# Substitutions in a minibinder against barnacle NPC intracellular cholesterol transporter 2

The target is NPC intracellular cholesterol transporter 2 from Amphibalanus amphitrite.

Target sequence: MNAIQMTLLVCGLAASALASPAAKLLPETPFISCGADTIKTLEVVGCASLPCILRRGTTVTLNVDIVSNADTATLASEIYGNLNGVLVPFSADDQACSSLTSGSCPLSSGDEFGFTTSVDVLNEYPPVSVTIEWRLKDASGAQMACAQIPARIM

Starting minibinder sequence: MDEFQEYLIKTDDKEKFVEDFIEYMLEEGKDALVAPFYSDKEEIYEALKKLGKIVFDKYKKQQ

Backbone model:
Amino acid sequence: MNAIQMTLLVCGLAASALASPAAKLLPETPFISCGADTIKTLEVVGCASLPCILRRGTTVTLNVDIVSNADTATLASEIYGNLNGVLVPFSADDQACSSLTSGSCPLSSGDEFGFTTSVDVLNEYPPVSVTIEWRLKDASGAQMACAQIPARIM
Amino acid sequence: MDEFQEYLIKTDDKEKFVEDFIEYMLEEGKDALVAPFYSDKEEIYEALKKLGKIVFDKYKKQQ
Repeated sequence: MNAIQMTLLVCGLAASALASPAAKLLPETPFISCGADTIKTLEVVGCASLPCILRRGTTVTLNVDIVSNADTATLASEIYGNLNGVLVPFSADDQACSSLTSGSCPLSSGDEFGFTTSVDVLNEYPPVSVTIEWRLKDASGAQMACAQIPARIM
Repeated sequence: MDEFQEYLIKTDDKEKFVEDFIEYMLEEGKDALVAPFYSDKEEIYEALKKLGKIVFDKYKKQQ
């Protein structure tokens, strides 16, 4: 009941004032999973809240960190614009292993990897609300990841 | 949804598709995807027509 108790009280007060978790300062975008629970993090570059604003004349970049749910030698990436259930194809890449930002193909189930892909937002597109739907498939065509990101083209 | 998607894949008539796309998007408030960006019904119609042409072209490029 001495100087040690007073020291603990001071540390407790200081700890309370500075106890903000700083573990993840990654730019993350909220998203809706439409598939297996494989996506660790997702970023639409420059988008921290929904709906994401997609400016015409720019490129939209998607960065993801994923835990593989399959043994696979290959990956295929697809991007759709979802217009109230009408899936408009914007990108298809059956050599998506070339766009890994971490890890490498072949992948085993449980492997963590990073992936990146981009789509141009053309000036000819009219302003519209659209949901970005990104799909990633393994060599069998089975879904490895699926994300929906509400957006506005402006 | 699956039926309209199948129609998109199969049709080769761009003008007919664009007309059907506009009608589809005007049903049940689907035009809410474009309506907030425009000031009147004529502008909404022209935006939907432009969108329909883009949608058709995207599907045909995937063939």

Every structure and every effect on binding described here is predicted by computation, not measured.

## 1. I54→Q

Would I54→Q strengthen the binder's grip on the target? No, the predicted grip is far weaker. In the starting design, our first running best, I54 on the binder's fourth helix rests against the target's Y125. With glutamine there, the binder finds no reliable placement. A polar amide is probably a poor replacement for a hydrocarbon beside that aromatic residue.

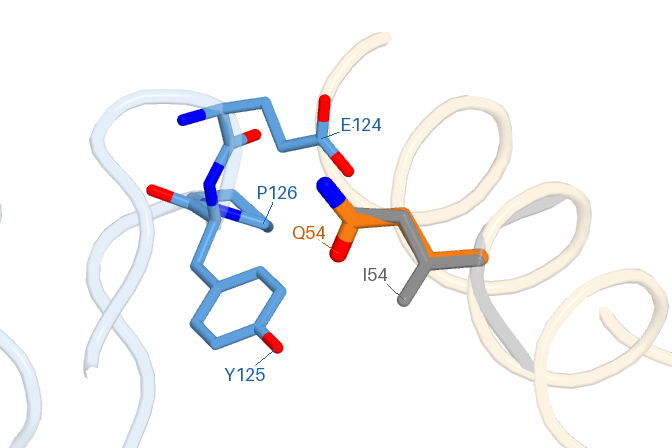
I54→Q laid onto the earlier pose near target E124, Y125 and P126, with the old side chain gray, the new one orange and target residues blue. In every panel, a dashed line is a polar contact in that particular model; the text goes by what most predictions agree on, which may be fewer bonds.

## 2. Y38→N

Tell me, does Y38→N leave binding better or worse than in the running best? Far worse, by prediction. The binder's Y38, in a loop, lies against the target's P127 and hydrogen-bonds to its backbone. The mutant has no dependable bound arrangement. Asparagine can form hydrogen bonds, but it lacks tyrosine's reach and ring, and either loss could matter.

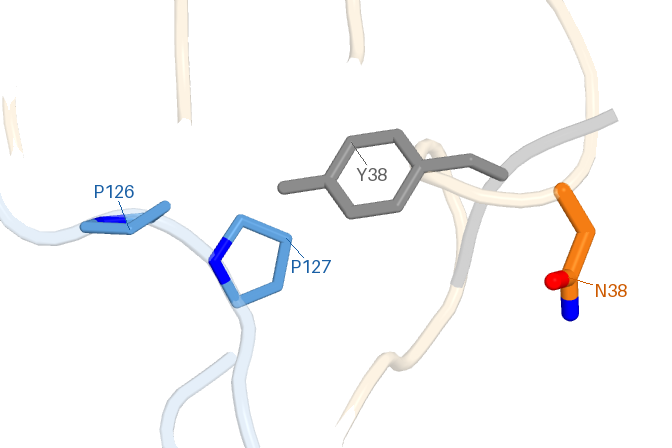
Y38→N beside target P126 and P127.

## 3. I54→Y and Q62→D

Gain, loss or no change from I54→Y with Q62→D? A large predicted loss. On the fourth helix, I54 meets the target's Y125 and Q62 meets its P89, whereas the mutant cannot be placed with confidence. Tyrosine may be too bulky, or aspartate's charge unwelcome beside proline, but this pair cannot tell us which.

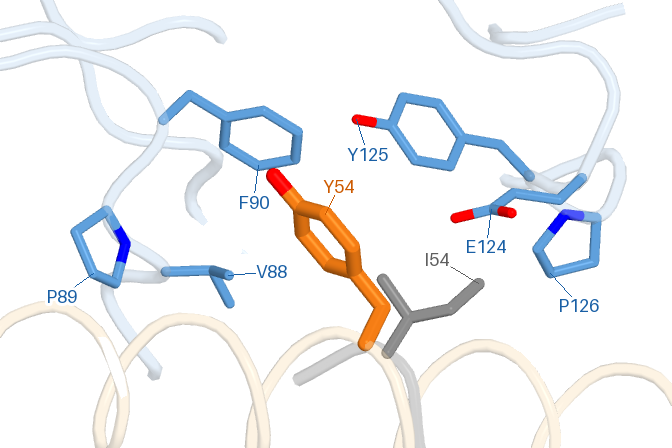
I54→Y laid onto the earlier pose near target V88, F90, Y125 and P126.

## 4. V55→N

In your view, is V55→N a gain or a loss for binding? Seemingly a heavy loss, as modelled. V55, also on the fourth helix, makes a hydrophobic contact with the target's V88. Asparagine is similar in size, yet leaves the binding mode uncertain. A likely cost is burying an amide against a side chain that offers no hydrogen bonds.

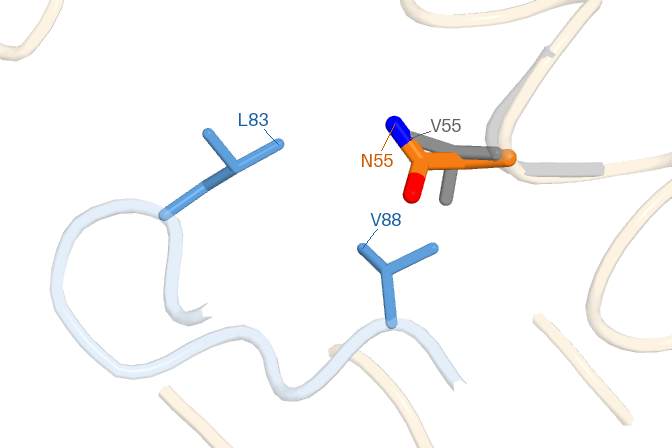
V55→N laid onto the earlier pose near target L83 and V88.

## 5. M25→R

Up, down or flat: how does M25→R affect binding? Down, in the prediction. M25, on the second helix, has no lasting contact with the target, while arginine hydrogen-bonds to the backbone of the target's L83. The binder's Q5 also comes to rest against target V86 and L87, but its Y24 loses V86. A new hydrogen bond evidently does not guarantee a better design.

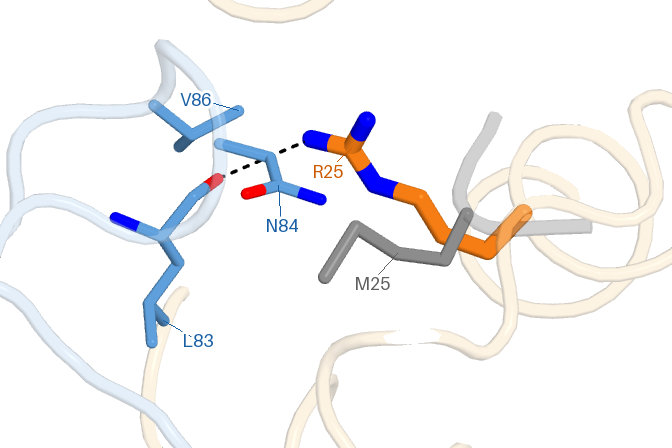
M25→R near target L83, N84 and V86.

## 6. K30→Y

Would K30→Y tighten the binder's hold? No, the computed hold is much weaker. K30, on the third helix, only grazes the target's N84, yet with tyrosine no trustworthy complex emerges. So faint a contact hardly explains the result, though a rigid ring may fit badly where a flexible chain can bend away.

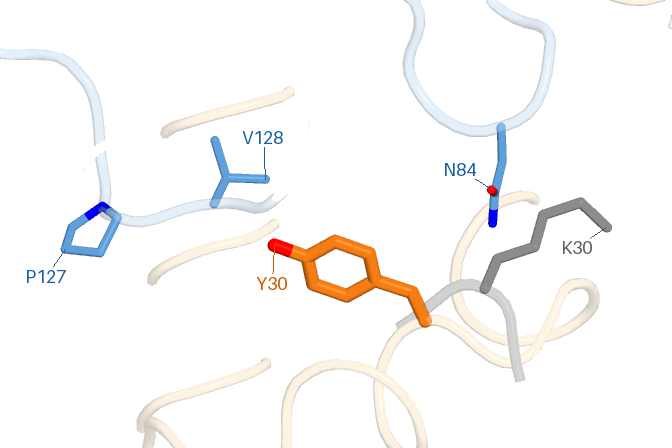
K30→Y laid onto the earlier pose near target N84, P127 and V128.

## 7. A47→Q

Is A47→Q better or worse than the running best? Predicted binding is worse. Alanine, on the fourth helix, just brushes the target's P126. Glutamine makes fuller contact with it, and the binder's Q5 settles against target L87. These additions do not explain the decline, although a larger polar group may be awkward so near the proline.

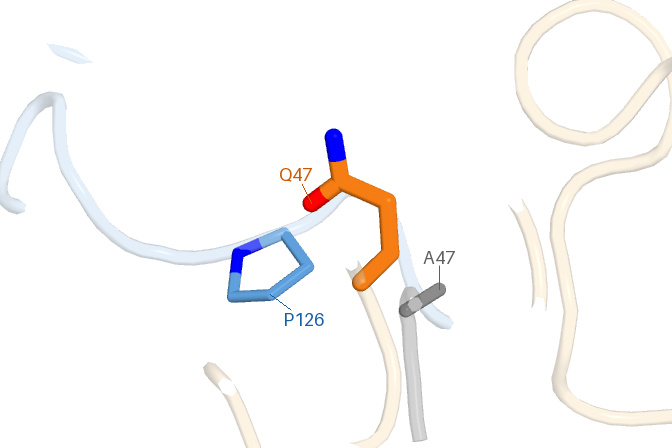
A47→Q beside target P126.

## 8. F37→Y

Gain, loss or no change from F37→Y? A predicted loss. F37, on the third helix, nestles against the target's P127, V128 and R152. Tyrosine keeps P127 but trades the other two for M154.

Nearby, the binder's L33 loses target L83 and its backbone hydrogen bond with S129, which now pairs with the binder's A32. The binder's E28 gains a hydrogen bond to target N84, and its V34 reaches P127. One hydroxyl appears enough to shift this stretch into a poorer fit.

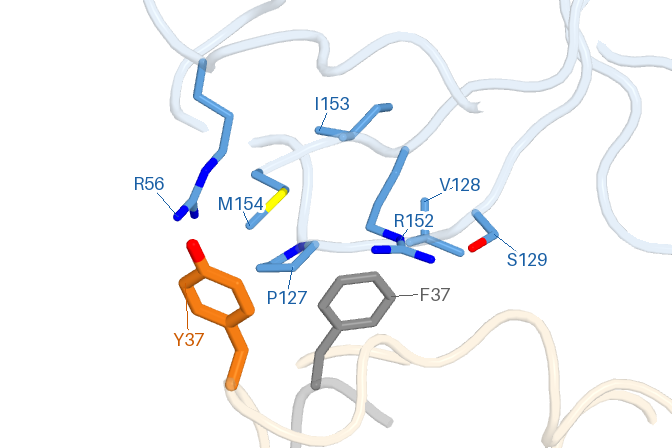
F37→Y among target P127, V128, S129, R152 and M154.

## 9. I54→E

Would you call I54→E a gain or a loss? It looks like a large loss in the model. Isoleucine's contact with the target's Y125 gives way to a complex with no well-defined arrangement. Glutamate's charge may hurt, particularly near the target's E124, but neutral glutamine also fares very badly. The simpler inference is that this spot favors a nonpolar side chain.

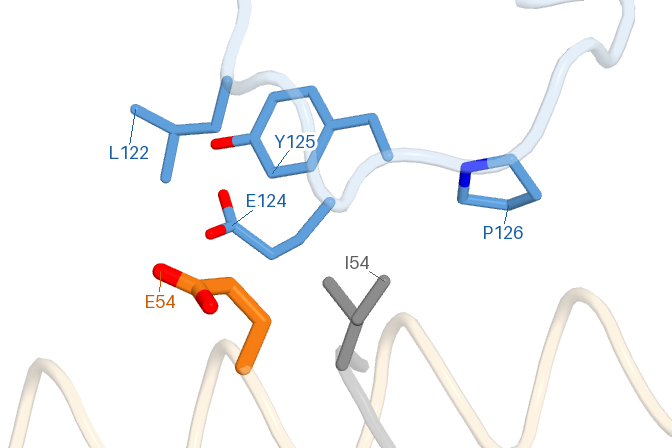
I54→E laid out near target L122, E124, Y125 and P126.

## 10. K30→M and F37→K

Up, down or flat for K30→M with F37→K? Predicted binding is sharply down, and the binder's position becomes uncertain. K30 has only a marginal contact with the target's N84 to lose, whereas F37 covers target P127, V128 and R152. Replacing that ring with a positive charge near arginine is a plausible cause, but neither substitution is tried alone.

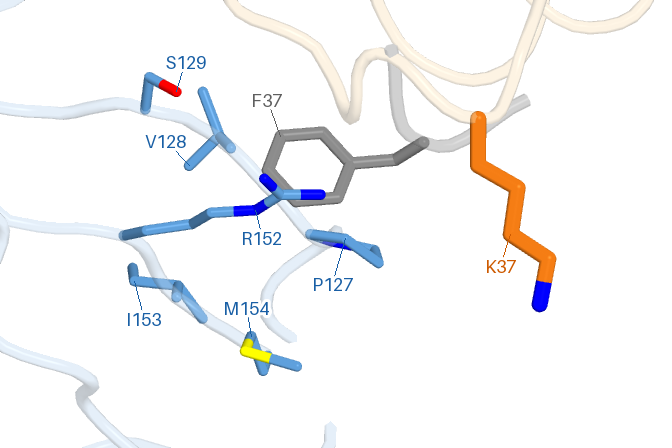
F37→K near target P127, V128, R152 and M154.

## 11. M25→A

Would M25→A strengthen the grip? No, it is predicted to weaken it. Neither methionine nor alanine touches the target consistently, so the contacts offer no explanation. Since arginine also sets the design back, methionine may help support the binder's own fold.

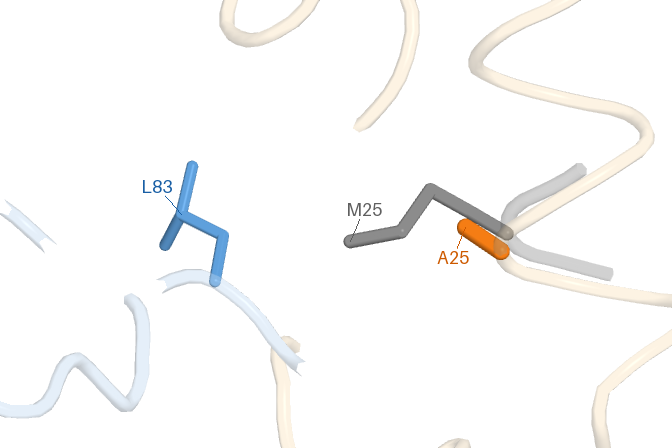
M25→A near target L83.

## 12. A47→S and L51→F

Tell me, is A47→S with L51→F better or worse than the running best? Worse, as computed. On the fourth helix, serine skims the target's P126 as alanine does. Phenylalanine keeps leucine's contacts with target L83 and P126 and adds Y125.

The third helix rearranges, however. Its L33 loses target L83 and the backbone bond with S129, and its F37 loses V128. New backbone hydrogen bonds link binder E28, A32 and V34 to target N84, S129 and P127, respectively. The larger ring may be displacing its neighbors, though serine could contribute.

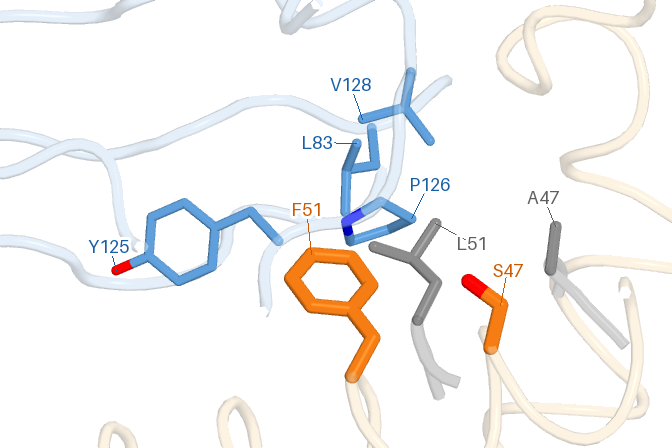
L51→F and A47→S near target L83, Y125, P126 and V128.

## 13. F21→Y and L51→I

Gain, loss or no change from F21→Y with L51→I? A steep predicted loss, with no convincing bound position. F21, on the second helix, lies at the fringe of the target's L83, while L51 bridges target L83 and P126. Both substitutions look conservative, but an added hydroxyl or a branch nearer the backbone could each upset a snug hydrophobic fit.

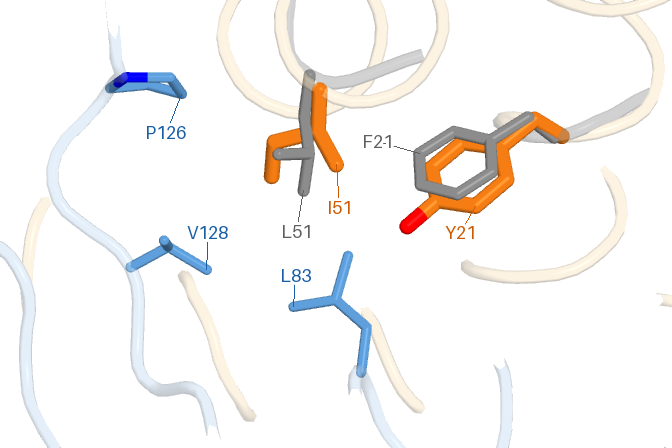
L51→I and F21→Y laid onto the earlier pose near target L83, P126 and V128.

## 14. M1→N and K58→Q

How would you judge M1→N with K58→Q, as a gain or a loss? Seemingly a large gain in predicted binding, and this mutant becomes the running best. At the binder's N-terminus, methionine has no persistent contact, but asparagine touches the target's G85 and hydrogen-bonds to its backbone. On the fourth helix, glutamine keeps lysine's contacts with target V88 and F90 and adds a hydrogen bond to the backbone of P89. The binder's K30 also gains one to the backbone of target N84.

Neutral amides are well suited to exposed backbone beside hydrophobic side chains. That may be the benefit here, but we cannot divide the credit between the two.

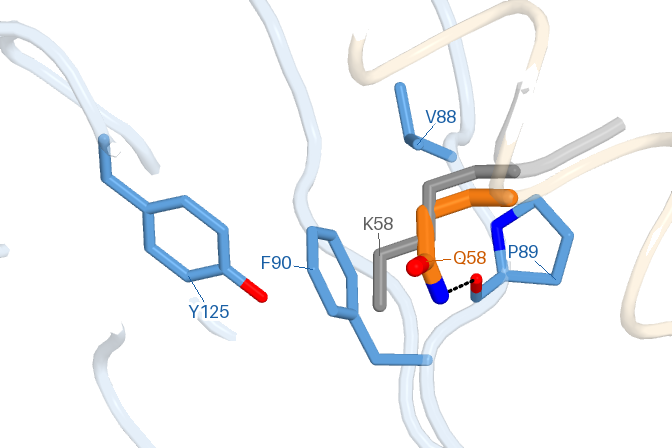
K58→Q beside target V88, P89, F90 and Y125.

## 15. Q62→R

Up, down or flat: what does Q62→R do to binding? The prediction is about flat, so glutamine stays. Near the end of the fourth helix, Q62 touches only the target's P89. Arginine adds S91 and a hydrogen bond to the backbone of F90, while the binder's Y59 picks up target V88. The cost of immobilizing a long, charged side chain may offset these gains.

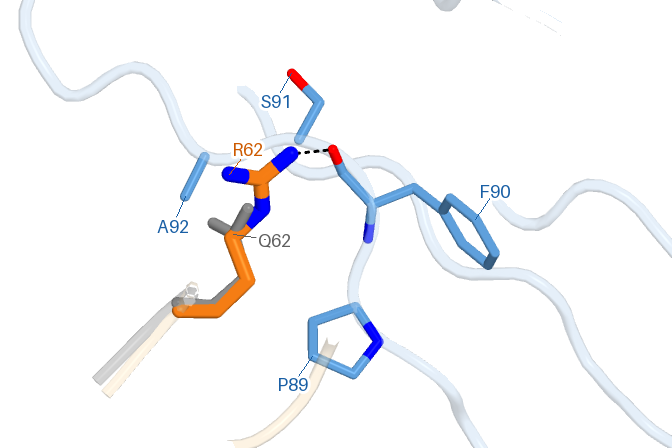
Q62→R along target P89, F90, S91 and A92.

## 16. Q5→K and F37→V

Would Q5→K with F37→V strengthen the grip? No, the modelled grip is far weaker. On the first helix, Q5 by now only lightly touches the target's L87, and lysine makes no regular contact. Valine at 37 keeps target P127 but no longer reaches V128 or R152. The missing ring is the likelier cause, though this mutant does not isolate it.

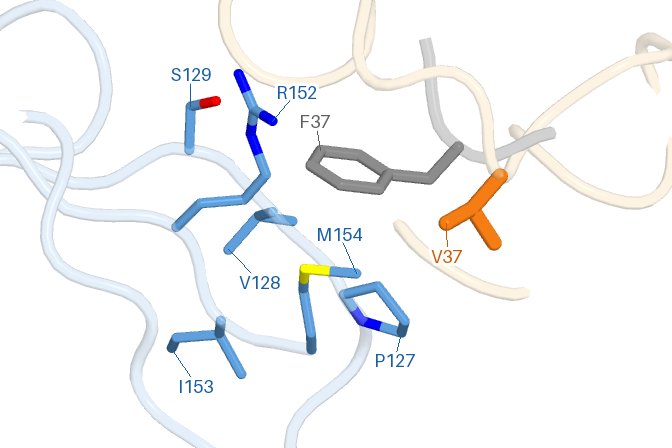
F37→V near target P127, V128 and R152.

## 17. Q62→F

Does Q62→F leave binding better or worse than in the running best? Better, by prediction, and it is carried forward alongside N1 and Q58. Where glutamine meets only the target's P89, phenylalanine lies along P89, F90, S91 and A92. Arginine extends the contact too, without clear benefit, so the advantage probably comes from covering this strand with a broad, nonpolar face.

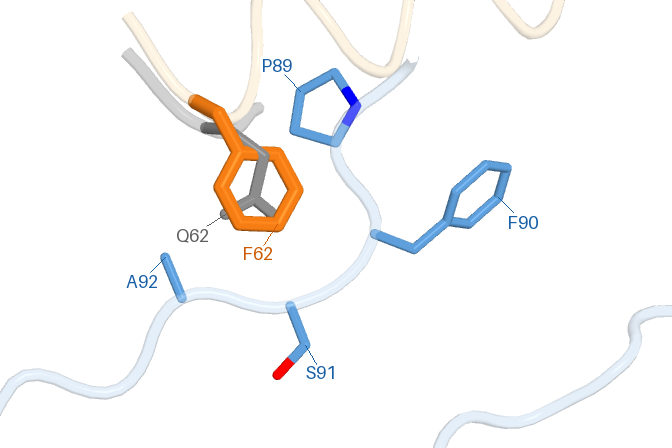
Q62→F along target P89, F90, S91 and A92.

## 18. K30→L and S39→N

Gain, loss or no change from K30→L with S39→N? No real change is predicted, and neither is kept. Leucine still touches the target's N84 but cannot make lysine's hydrogen bond to its backbone. Loop position 39 has no stable target contact with either residue. The binder's N1 also loses its bond to target G85, and its L33 loses some packing against S129. Those interactions appear dispensable in this combination.

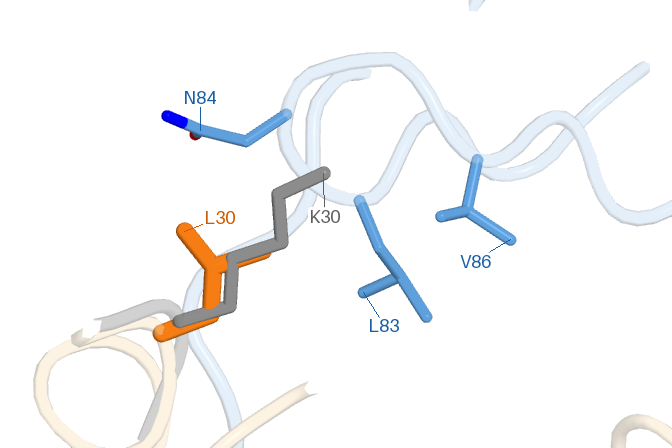
K30→L near target L83, N84 and V86.

## 19. E19→K and Y38→F

Would you say E19→K with Y38→F is a gain or a loss? Seemingly neither, since computed binding is about level, and the running best stands. Position 19, on the second helix, makes no sustained target contact with either charge. Phenylalanine at 38 still lies against the target's P127 but gives up the hydrogen bond. Set beside the large loss with asparagine, this suggests that the ring matters more than the hydroxyl.

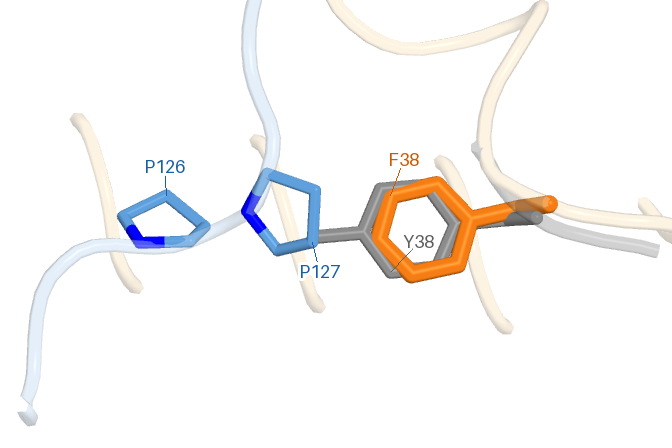
Y38→F beside target P126 and P127.

## What the target wants from a binder

The best design overall is mutant 17, which carries M1→N, K58→Q and Q62→F. It is predicted to bind far better than the starting design, with a confidently modelled interface.

Final sequence: NDEFQEYLIKTDDKEKFVEDFIEYMLEEGKDALVAPFYSDKEEIYEALKKLGKIVFDQYKKFQ

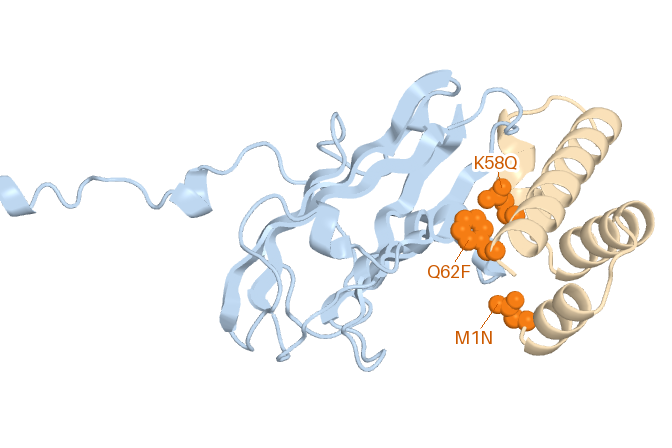
The final complex, with the target pale blue, the binder pale orange and the side chains that differ from the start as orange spheres.

The predictions favor close, largely hydrophobic packing against two stretches of the target. At the target's Y125 to S129, they favor the binder's isoleucine at 54, leucine at 51, phenylalanine at 37 and an aromatic ring at 38, with the evidence for leucine coming only from paired substitutions. The binder's L33, V34 and K50 complete this patch, but are never varied.

Along the target's L83 to A92, the predictions favor nonpolar valine at binder position 55 and phenylalanine at 62. The amides N1 and Q58, supported only as a pair, hydrogen-bond to the target's backbone. The binder's F4 and Y24 cover target V86, and its Y59 spans L87 to P89, all untested by substitution.

The predictions argue against polar residues at binder positions 54 and 55, shrinking 38 to asparagine, and tyrosine at 30 or 37. They also favor leaving M25 in place and A47 small. Extra contacts alone are no sure guide: the computed gains come from the two ends of the binder, in mutants that leave its central packing intact.